# Editing a nanobody against a NUDIX hydrolase

The target is a NUDIX hydrolase from Chrysiogenaceae, possibly one domain of a larger protein. The binding site lies toward its C-terminus, where a loop and neighboring strands sit beside a helix. The binder is a 113-residue nanobody, numbered sequentially rather than by an antibody scheme.

Target sequence: MNIPCVSAYSEKPLLSRLQRKIQNRPLRPRFYSPECNVASVILPVLAHGTSSEVLFIRRAADGYHHSRQISFPGGRLEPGEDPLQCALREFEEEMGAAVPQDSVAGLVDIGFAHVSCSRINCYLAVVEEPLTFAPNPREVEYIIRVPLNFFLYLDTVPVEYFEHGSECIISPVFQYRSERIWGATARMMATFLTEVNNTIEEKHV

Starting nanobody: DVQLVESGGGLVQPGGSLRLSCAASESIYSYFTMAWYRQGPGEQRELVAVIILDILKHYADSVKGRFTISRDNAKNMVYLLMSNLRPEDTAVYYCNRDDNSPWGQGTQVTVSS

Predicted starting complex, target first:
């Protein structure tokens, strides 16, 4: 059952304001490790009419560290590759569809996956046109579409945390049907949700 | 390096209420996770409440339904509203960010009849 939400205020003006805020937002990495791998992902918001969906993928089973994990489409940079071009290339390779470059609003987060020592450039893309996906079965088991409203209606969530050196890292866990979104993906999603909420609640600034 | 100052503790009877405050020396909106912890006599510090964003919250089972975490990013403040207090809530309460921020001095909450 779909629950009416606050984002029903007119998603197009909200998403337009969000895109502008992301473009002008200073980023400050929470975790910086220059020796780690660099990766890029697209956080895709599929914006159709009055409702929007956030797209994730279930990774194919024979990956090593990320086997069967839920993530945004993306992957590691190739030598000399620009981080945004990496995100776009990986998206097309994995999803079988290209994100229009003018749909990319910018970096929403620079995330960090401690287990694999990866610094992840997370780009927001707000895609208003329909895309026809042909997922690459070598990379993607299946596509997961989560209504943006699911996230906006959450009040309390489970958390997981672990110690890394002297730090205690606290991450949300999002459970959508049988899908558990956790780790760096959940943290980047939480950063995005903060920007959505701030855009809705501009009067609080 | 953010500095966090806790206040609002005190002595209260069982069933009473208190509102703790945490003042940050700089903006906390760039550091999304804020949390309250507590440490009772002879105990380890334990997580009490977490706020991720203005709307995503997590509570320890022992305080669910009684405590409410909130934040005011314009004032760089985090709050813990504690209701229906019990003697086992007696502890020094600390706020912190999800990073290497130094701990503050905390604020003592004492619940006794």
């Amino acid at each position: 059952m779909n629950i009416p939400c606050v984002s029903a205020y007119s998603e197009k003006p909200l998403l337009s304001r969000l895109q502008r805020k992301i473009q002008n937002r200073p980023l400050r990495p929470r975790f910086y490790s220059p020796e780690c791998n660099v990766a890029s992902v697209i956080l895709p918001v599929l914006a159709h009419g009055t409702s929007s969906e956030v797209l994730f993928i279930r990774r194919a089973a024979d990956g090593y560290h990320h086997s069967r994990q839920i993530s945004f489409p993306g992957g590691r940079l190739e030598p000399g590759e620009d981080p945004l071009q990496c995100a776009l290339r990986e998206f097309e390779e994995e999803m079988g569809a290209a994100v229009p470059q003018d749909s990319v609003a910018g970096l929403v987060d620079i995330g960090f996956a401690h287990v694999s020592c990866s610094r992840i450039n997370c780009y927001l893309a707000v895609v208003e046109e329909p895309l026809t996906f042909a997922p690459n079965p070598r990379e993607v088991e299946y596509i997961i579409r989560v209504p943006l409203n699911f996230f906006l209606y959450l009040d309390t969530v489970p958390v997981e945390y672990f110690e890394h050196g002297s730090e205690c890292i606290i991450s949300p866990v999002f459970q959508y049907r049988s899908e558990r979104i956790w780790g760096a993906t959940a943290r980047m999603m939480a950063t995005f949700l903060t920007e959505v909420n701030n855009t809705i609640e501009e009067k609080h600034v | 390096d953010v500095q966090l100052v806790e206040s609002g503790g005190g002595l209260v009877q069982p069933g009473g209420s208190l509102r703790l405050s945490c003042a940050a020396s700089e903006s906390i909106y760039s550091y999304f996770t804020m949390a309250w912890y507590r440490q009772g006599p002879g105990e380890q510090r334990e997580l009490v409440a977490v706020i991720i964003l203005d709307i995503l919250k997590h509570y320890a089972d022992s305080v669910k339904g009684r405590f409410t975490i909130s934040r005011d990013n314009a004032k760089n403040m985090v709050y813990l509203l504690m209701s229906n207090l019990r003697p086992e809530d007696t502890a020094v309460y600390y706020c912190n960010r999800d990073d290497n921020s130094p701990w503050g001095q905390g604020t003592q909450v004492t619940v006794s009849s």

Every structure and every effect of an edit described here is computed, not measured. Each round edits the current lead, the best design so far, and is judged against it.

## Round 1: D98Y

The binder's Asp98, in CDR3, forms a salt bridge and a backbone hydrogen bond with the target's Arg30 and rests against its Ile170. After D98Y, predicted binding is greatly reduced, and the edit is dropped.

The variant has no reliable pose to inspect. Tyrosine removes the charge and adds a large ring, and either could be responsible.

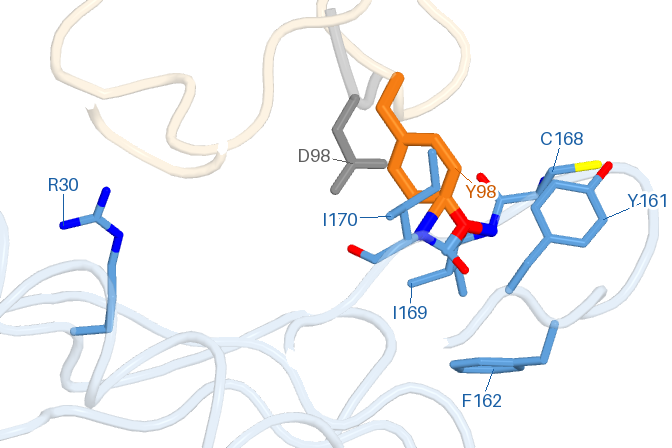
D98Y near the target's Arg30, Cys168, Ile169 and Ile170, with the old side chain gray, the new one orange and target residues blue. In every panel, a dashed line is a polar contact in that particular model; the description keeps to bonds found in a majority of the models.

## Round 2: L53T/D98F

The binder's Leu53, in CDR2, lies against Ala190 and Thr194 of the target helix, while Asp98 pairs with the target's Arg30. Binding-wise, the L53T/D98F variant is predicted to be severely impaired, so the starting design remains the lead.

Again no convincing pose emerges. A second aromatic at position 98 suggests that rings fit poorly there, although losing leucine's hydrophobic reach may also count.

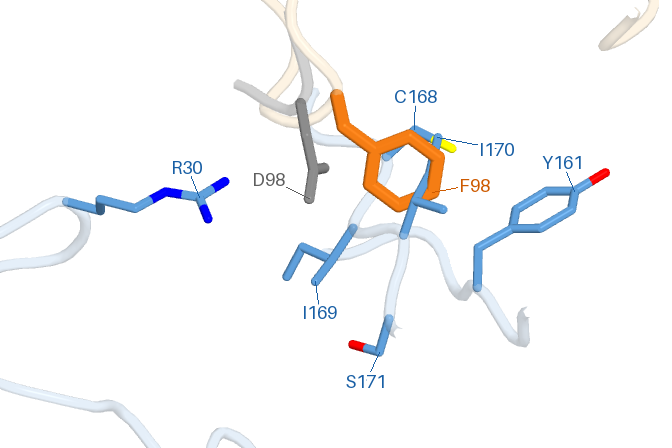
D98F, with the variant laid onto the earlier pose, near the target's Arg30, Cys168 and Ile170.

## Round 3: D54Y

The binder's Asp54, in CDR2, only grazes Asn198 on the target helix. D54Y, when placed in the current lead, shifts predicted binding very unfavorably and is discarded.

No dependable pose results, and such a light contact hardly explains the loss. Perhaps the ring crowds the helix or distorts the CDR2 turn.

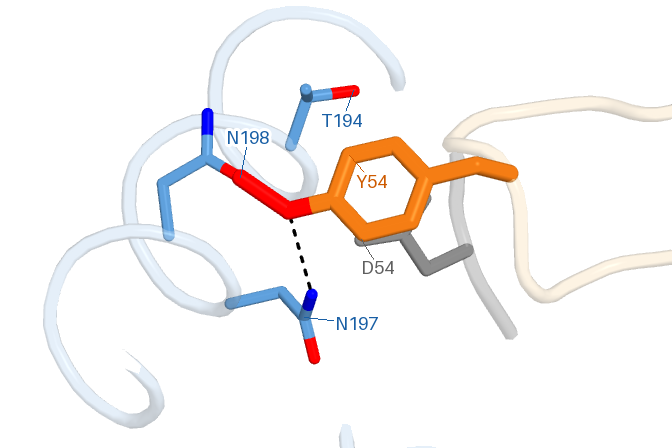
D54Y beside the target's Thr194, Asn197 and Asn198.

## Round 4: D98N

This edit keeps the shape of the binder's Asp98 but removes the charge that pairs with the target's Arg30. If we introduce D98N, what we see is tighter predicted binding, and the variant becomes the current lead.

Asn98 just brushes the target's Cys168 and Ile170, while the binder's Phe32, in CDR1, gains contact with the target's Pro172 and Arg187. The salt bridge is evidently dispensable, and its release may let CDR1 settle closer. The earlier aromatics therefore probably suffered from bulk rather than lost charge.

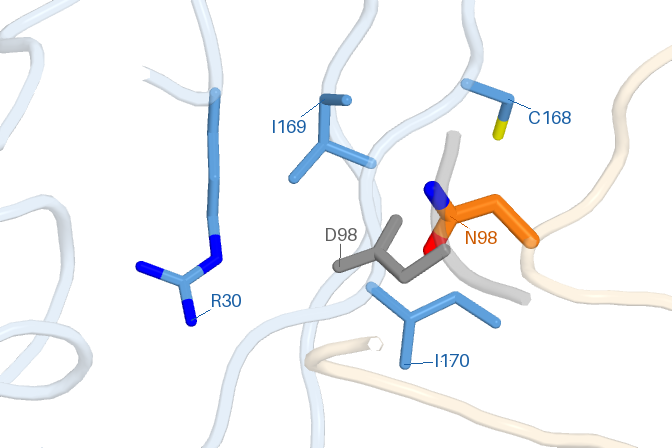
D98N with the target's Arg30, Cys168, Ile169 and Ile170.

## Round 5: N98D/D99G

In the binder's CDR3, Asn98 lightly touches the target's Cys168 and Ile170, and Asp99 rests on that same cysteine. What N98D/D99G produces is stronger predicted binding, and both edits are carried forward.

The restored Asp98 now lies against the target's Ile169 and hydrogen-bonds to the backbone of Ile170. Gly99 makes no lasting contact, but the binder's Asn100 gains packing and a hydrogen bond to the target's Cys168 backbone. This lead differs from the start only by D99G, so that edit accounts for the net gain. Glycine's flexibility plausibly lets its neighbors reach the strand.

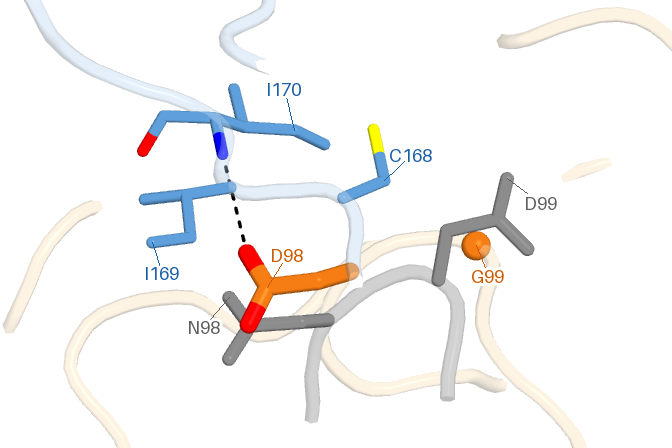
N98D/D99G alongside the target's Cys168, Ile169 and Ile170.

## Round 6: Y29F

The binder's Tyr29, in CDR1, has no persistent contact with the target. After Y29F removes its hydroxyl, predicted binding is reduced, and the lead keeps tyrosine.

Phe29 makes no lasting contact either, while the binder's Leu56 loses touch with the target's Leu154. The contacts do not explain how the two are linked.

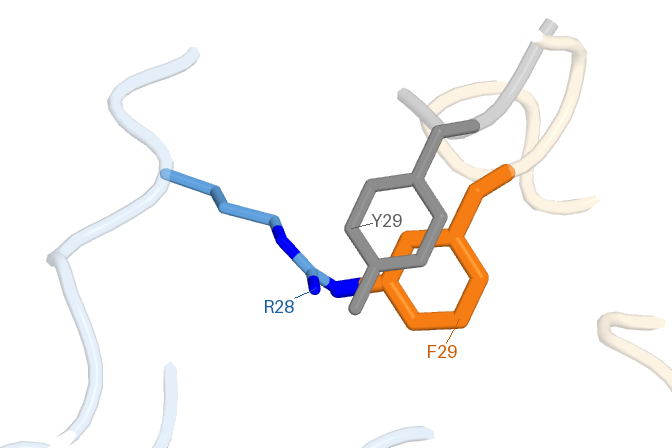
Y29F with the target's Arg28.

## Round 7: I55V/S101E

The binder's Ile55, in CDR2, sits against Leu193, Thr194 and Asn197 of the target helix, and Ser101, in CDR3, has no regular partner. Binding-wise, the I55V/S101E variant is predicted to be about unchanged, and the lead stands.

Val55 reaches the same three residues and Glu101 remains unengaged. A smaller branched side chain seems enough for this patch.

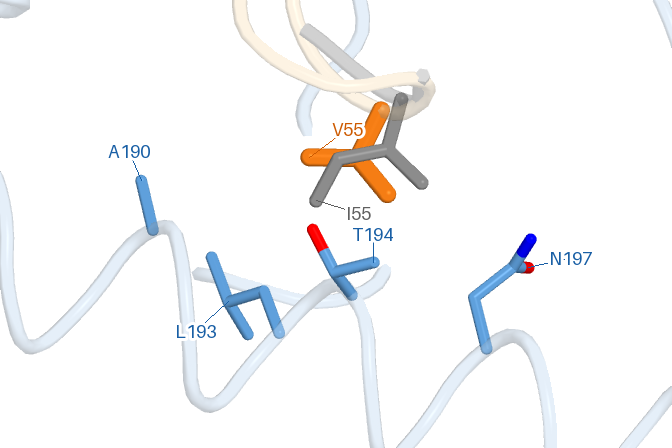
I55V against the target's Ala190, Leu193, Thr194 and Asn197.

## Round 8: I52P/D98S

The binder's Ile52, in CDR2, contacts the target's Pro172, while Asp98 engages the target's Ile169 and Ile170. I52P/D98S, placed in the current lead, shifts predicted binding sharply for the worse and is set aside.

No trustworthy pose remains. Proline removes a backbone NH and could deform the start of CDR2, while serine may be too short to replace aspartate. Their effects cannot be separated.

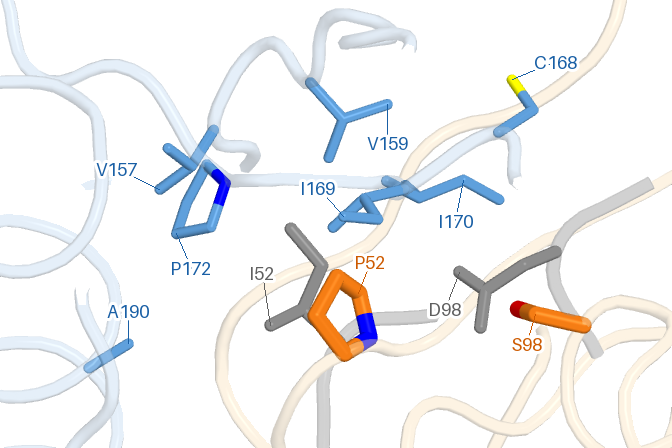
I52P/D98S near the target's Ile169, Ile170 and Pro172.

## Round 9: Y29E/D54T/I55V

The binder's Tyr29 has no stable partner, Asp54 skims the target's Thr194 and Asn198, and Ile55 lies on the target's Leu193, Thr194 and Asn197. If we introduce Y29E/D54T/I55V, we see tighter predicted binding, and all three edits enter the lead.

Glu29 stays unengaged, Thr54 keeps the same light contacts, and Val55 trades Leu193 for the target's Met1. The binder's framework residue Leu47 gains the target's Tyr161, while its Phe32 and Leu53 lose the target's Arg30 and Ala190, respectively. This suggests a small reseating, but no single edit can take the credit.

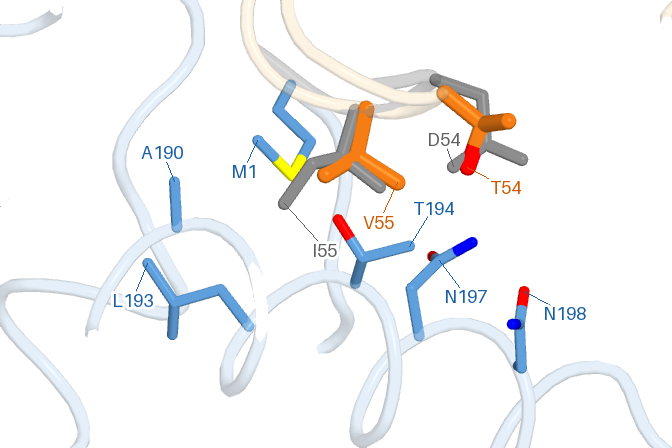
D54T/I55V with the target's Met1, Leu193, Thr194, Asn197 and Asn198.

## Round 10: H58I

The binder's His58, in CDR2, hydrogen-bonds to the backbone of the target's Val157 and leans on its Pro158 and Val159. What H58I produces is much weaker predicted binding, so histidine stays.

Ile58 touches both valines, but its side chain cannot form a hydrogen bond. The binder's Lys57 also loses its backbone bond to Val157, and Leu56 loses the target's Val157 and Phe174. Histidine appears to hold this whole stretch in register, which hydrophobic contact alone does not achieve.

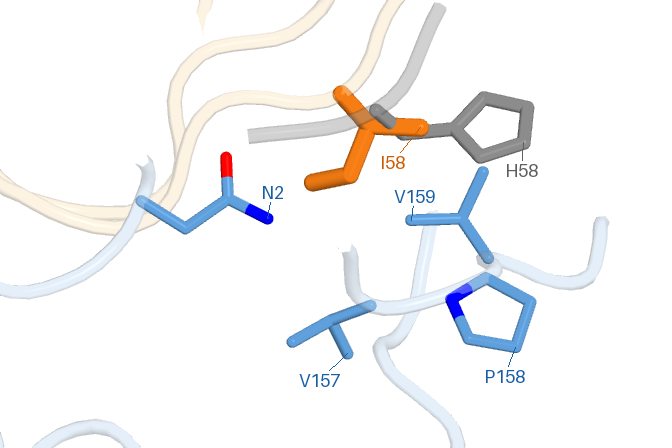
H58I next to the target's Val157, Pro158 and Val159.

## Round 11: Y31I/T33V

In the binder's CDR1, Tyr31 makes no sustained contact and Thr33 rests on the target's Ile170. After Y31I/T33V, predicted binding is essentially unchanged, and neither edit is kept.

Ile31 remains unengaged, and Val33 keeps the Ile170 contact. Valine is close to threonine in shape, so the hydroxyl seems to matter little.

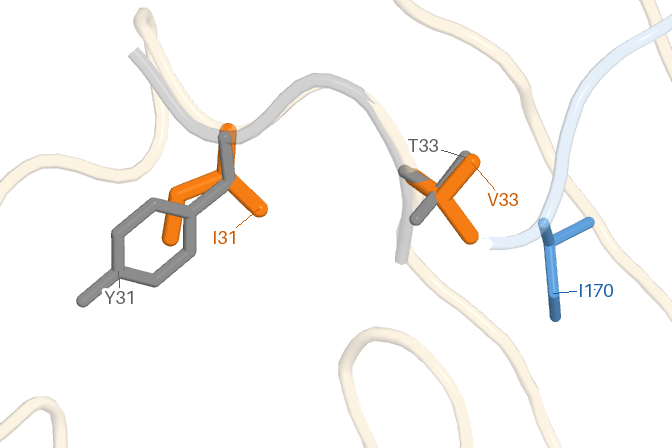
Y31I/T33V with the target's Ile170.

## Round 12: T33M/K57I/N100Q

The binder's Thr33 meets the target's Ile170, and Lys57 pairs backbone to backbone with the target's Val157. The binder's Asn100 packs and hydrogen-bonds with the target's Glu167 and Cys168. Binding-wise, T33M/K57I/N100Q is predicted to be impaired and is not retained.

Met33 and Ile57 preserve the old contacts, but Gln100 moves to the target's His164 and Ile169. Contacts shift around the binder's Leu47 and Asp98, and its Leu56 and Tyr59 lose the target's Phe174 and Thr156. The longer side chains may nudge CDR2 out of place, though none is tested alone.

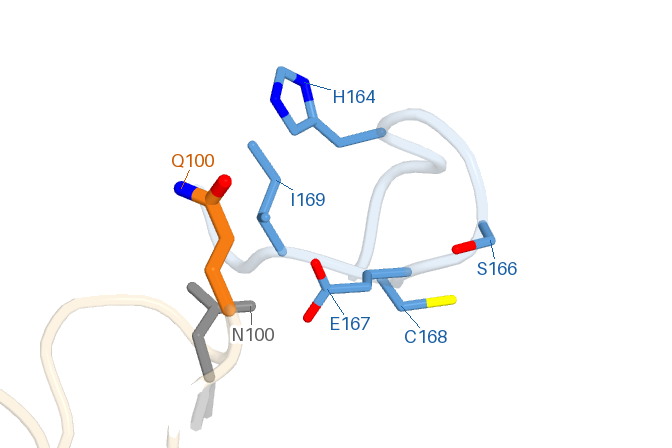
N100Q among the target's His164, Glu167, Cys168 and Ile169.

## Round 13: K57R/N100S

The binder's Lys57 holds the target's Val157 through its backbone, and Asn100 bonds to the target's Glu167 and Cys168. K57R/N100S, placed in the current lead, leaves predicted binding about where it was and is not adopted.

Arg57 keeps the backbone bond, touches the target's Met1, and adds a salt bridge and backbone bond with its Asp155. Ser100 retains only packing with Cys168, and the binder's Asp98 loses its hold on the target's Ile169 and Ile170. Gains in CDR2 may offset losses in CDR3.

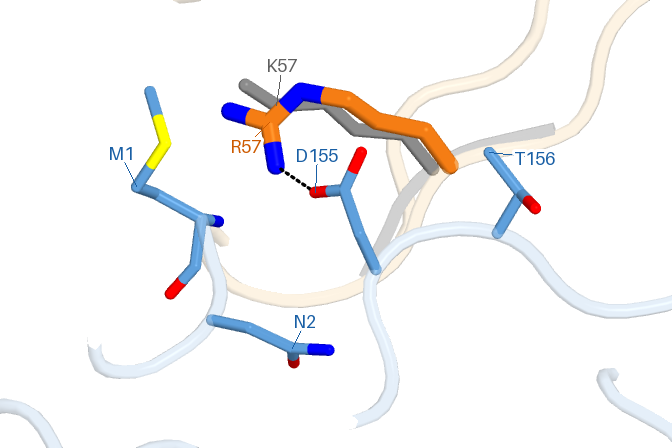
K57R near the target's Met1, Asp155 and Thr156.

## Round 14: T33S/L56N/K57T

The binder's Thr33 touches the target's Ile170, Leu56 nestles among the target's Val157, Phe174 and Ala190, and Lys57 bonds to the Val157 backbone. If we introduce T33S/L56N/K57T, we see far looser predicted binding, and the lead is unaltered.

The nanobody takes a different pose, with Ser33 and Thr57 unengaged and Asn56 only brushing the target's Met1 and Thr156. A polar amide in leucine's hydrophobic pocket is a plausible cause, but the other edits may contribute.

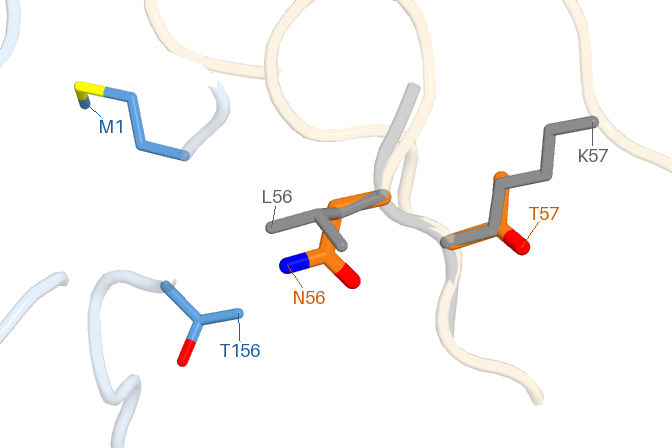
L56N/K57T, with the old binder laid onto the new pose, near the target's Met1 and Thr156.

## Round 15: T33A/V55I/N100P

The binder's Thr33 contacts the target's Ile170, Val55 meets the target's Met1, Thr194 and Asn197, and Asn100 bonds to the target's Glu167 and Cys168. What T33A/V55I/N100P produces is roughly unaltered predicted binding, so the lead stays.

Ala33 still reaches Ile170, Ile55 swaps Met1 for Leu193, and Pro100 only grazes Ser166 and Glu167. The binder's Gly99 now pairs with the target's Cys168 backbone, and Asp98 forms a salt bridge with the target's Arg187. CDR3 seems able to compensate for losing asparagine.

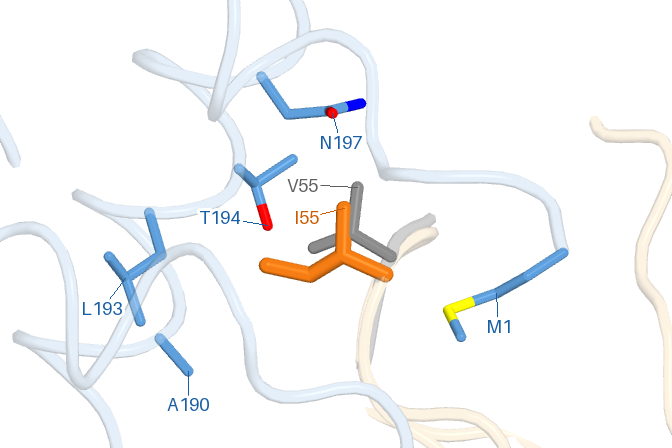
V55I with the target's Met1, Leu193, Thr194 and Asn197.

## Round 16: T33Y

Here the binder's Thr33, resting on the target's Ile170, is changed alone. After T33Y, predicted binding is reduced, and threonine is retained.

Tyr33 still touches Ile170, but the binder's Asp98 loses the target's Ile169 and Ile170, and Asn100 loses its packing with the target's Cys168. The ring probably pushes CDR3 off the strand, consistent with valine and alanine being tolerated and methionine appearing in a poorer variant.

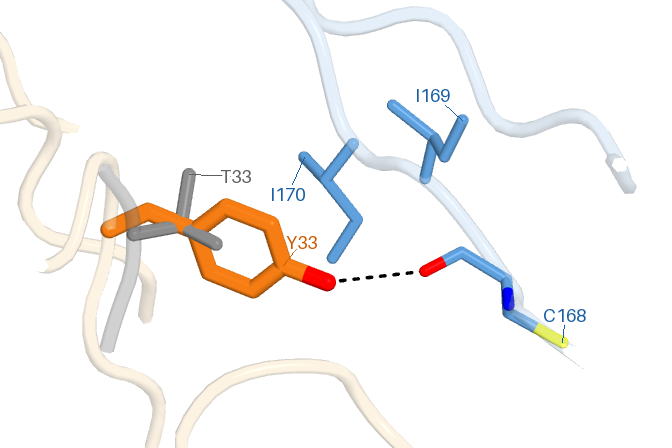
T33Y beside the target's Cys168, Ile169 and Ile170.

## Round 17: F32R/Y59V

The binder's Phe32 lies against the target's Pro172, Arg187 and Ala190, and Tyr59, in CDR2, rests on the target's Thr156. Binding-wise, the F32R/Y59V variant is predicted to be impaired and is dropped.

Arg32 hydrogen-bonds to the target's Thr191 and Arg187 backbone, while Val59 scarcely reaches Thr156. Those bonds, and new ones from the binder's Tyr37 and Lys57, apparently do not repay the packing of two aromatic rings. Either edit could carry the cost.

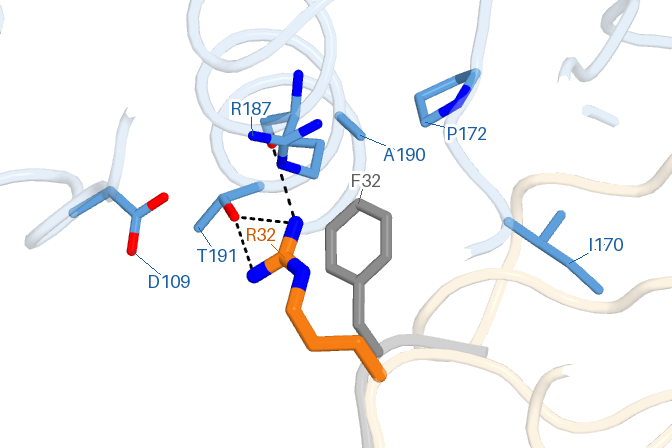
F32R near the target's Pro172, Arg187, Ala190 and Thr191.

## Round 18: F32L/I52F

The binder's Phe32 and Ile52 both touch the target's Pro172, and Phe32 also meets its Arg187 and Ala190. F32L/I52F, placed in the current lead, leaves predicted binding about level and is not carried forward.

Leu32 keeps only Arg187, while Phe52 spreads across the target's Val157, Val159, Ile170, Ser171 and Pro172. The binder's Thr33 gains a hydrogen bond to the Ile170 backbone. Growth at one position may balance shrinkage at the other.

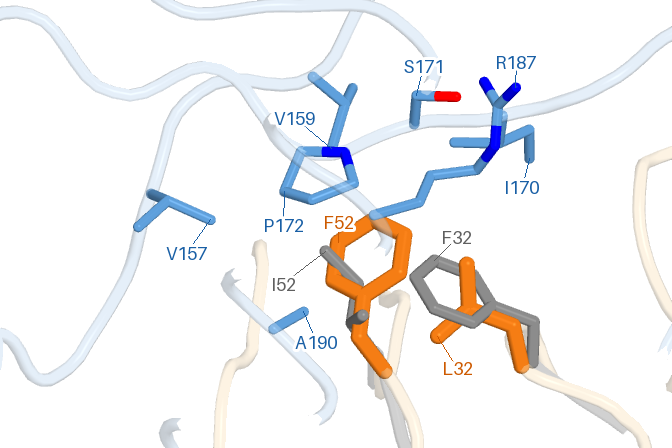
F32L/I52F among the target's Val157, Val159, Ile170, Pro172 and Arg187.

## The resulting design

The best design is the lead from round 9, which carries Y29E/D54T/I55V/D99G relative to the start. Its predicted binding is far better than the starting nanobody's, and its interface is modelled with confidence.

Final nanobody: DVQLVESGGGLVQPGGSLRLSCAASESIESYFTMAWYRQGPGEQRELVAVIILTVLKHYADSVKGRFTISRDNAKNMVYLLMSNLRPEDTAVYYCNRDGNSPWGQGTQVTVSS

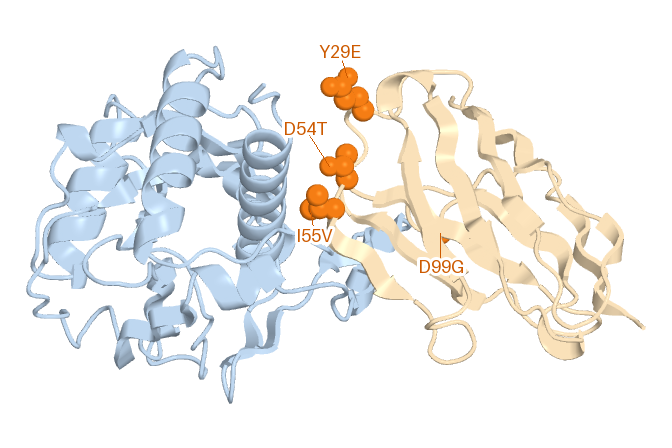
The whole final complex, with the target pale blue, the binder pale orange and side chains that differ from the start as orange spheres.

## What this target wants

The predictions favor an interface built around the binder's CDR2. His58 and the backbone of residue 57 hydrogen-bond to the target's Val157, and Leu56 fills the hydrophobic patch formed by the target's Val157, Phe174 and Ala190. Isoleucine or valine at binder position 55 joins Leu53 against the helix, while the binder's Leu47 and Tyr59 cover the target's Tyr161 and Thr156.

Around the target's Ile170 and Pro172, the predictions favor hydrophobic side chains at binder positions 32, 50 and 52, with a small one at 33. In CDR3 they favor a compact polar residue at 98 and glycine at 99, which seems to help the loop meet the target's strand. Position 100 appears more forgiving.

The predictions argue against large rings at binder positions 33, 54 and 98, and against trading His58 for a purely hydrophobic residue. Proline at 52, arginine at 32 and polar replacements for Leu53 or Leu56 also look risky, though each appears only in combination. An added salt bridge or hydrogen bond is no guarantee of tighter predicted binding, especially when packing is lost elsewhere.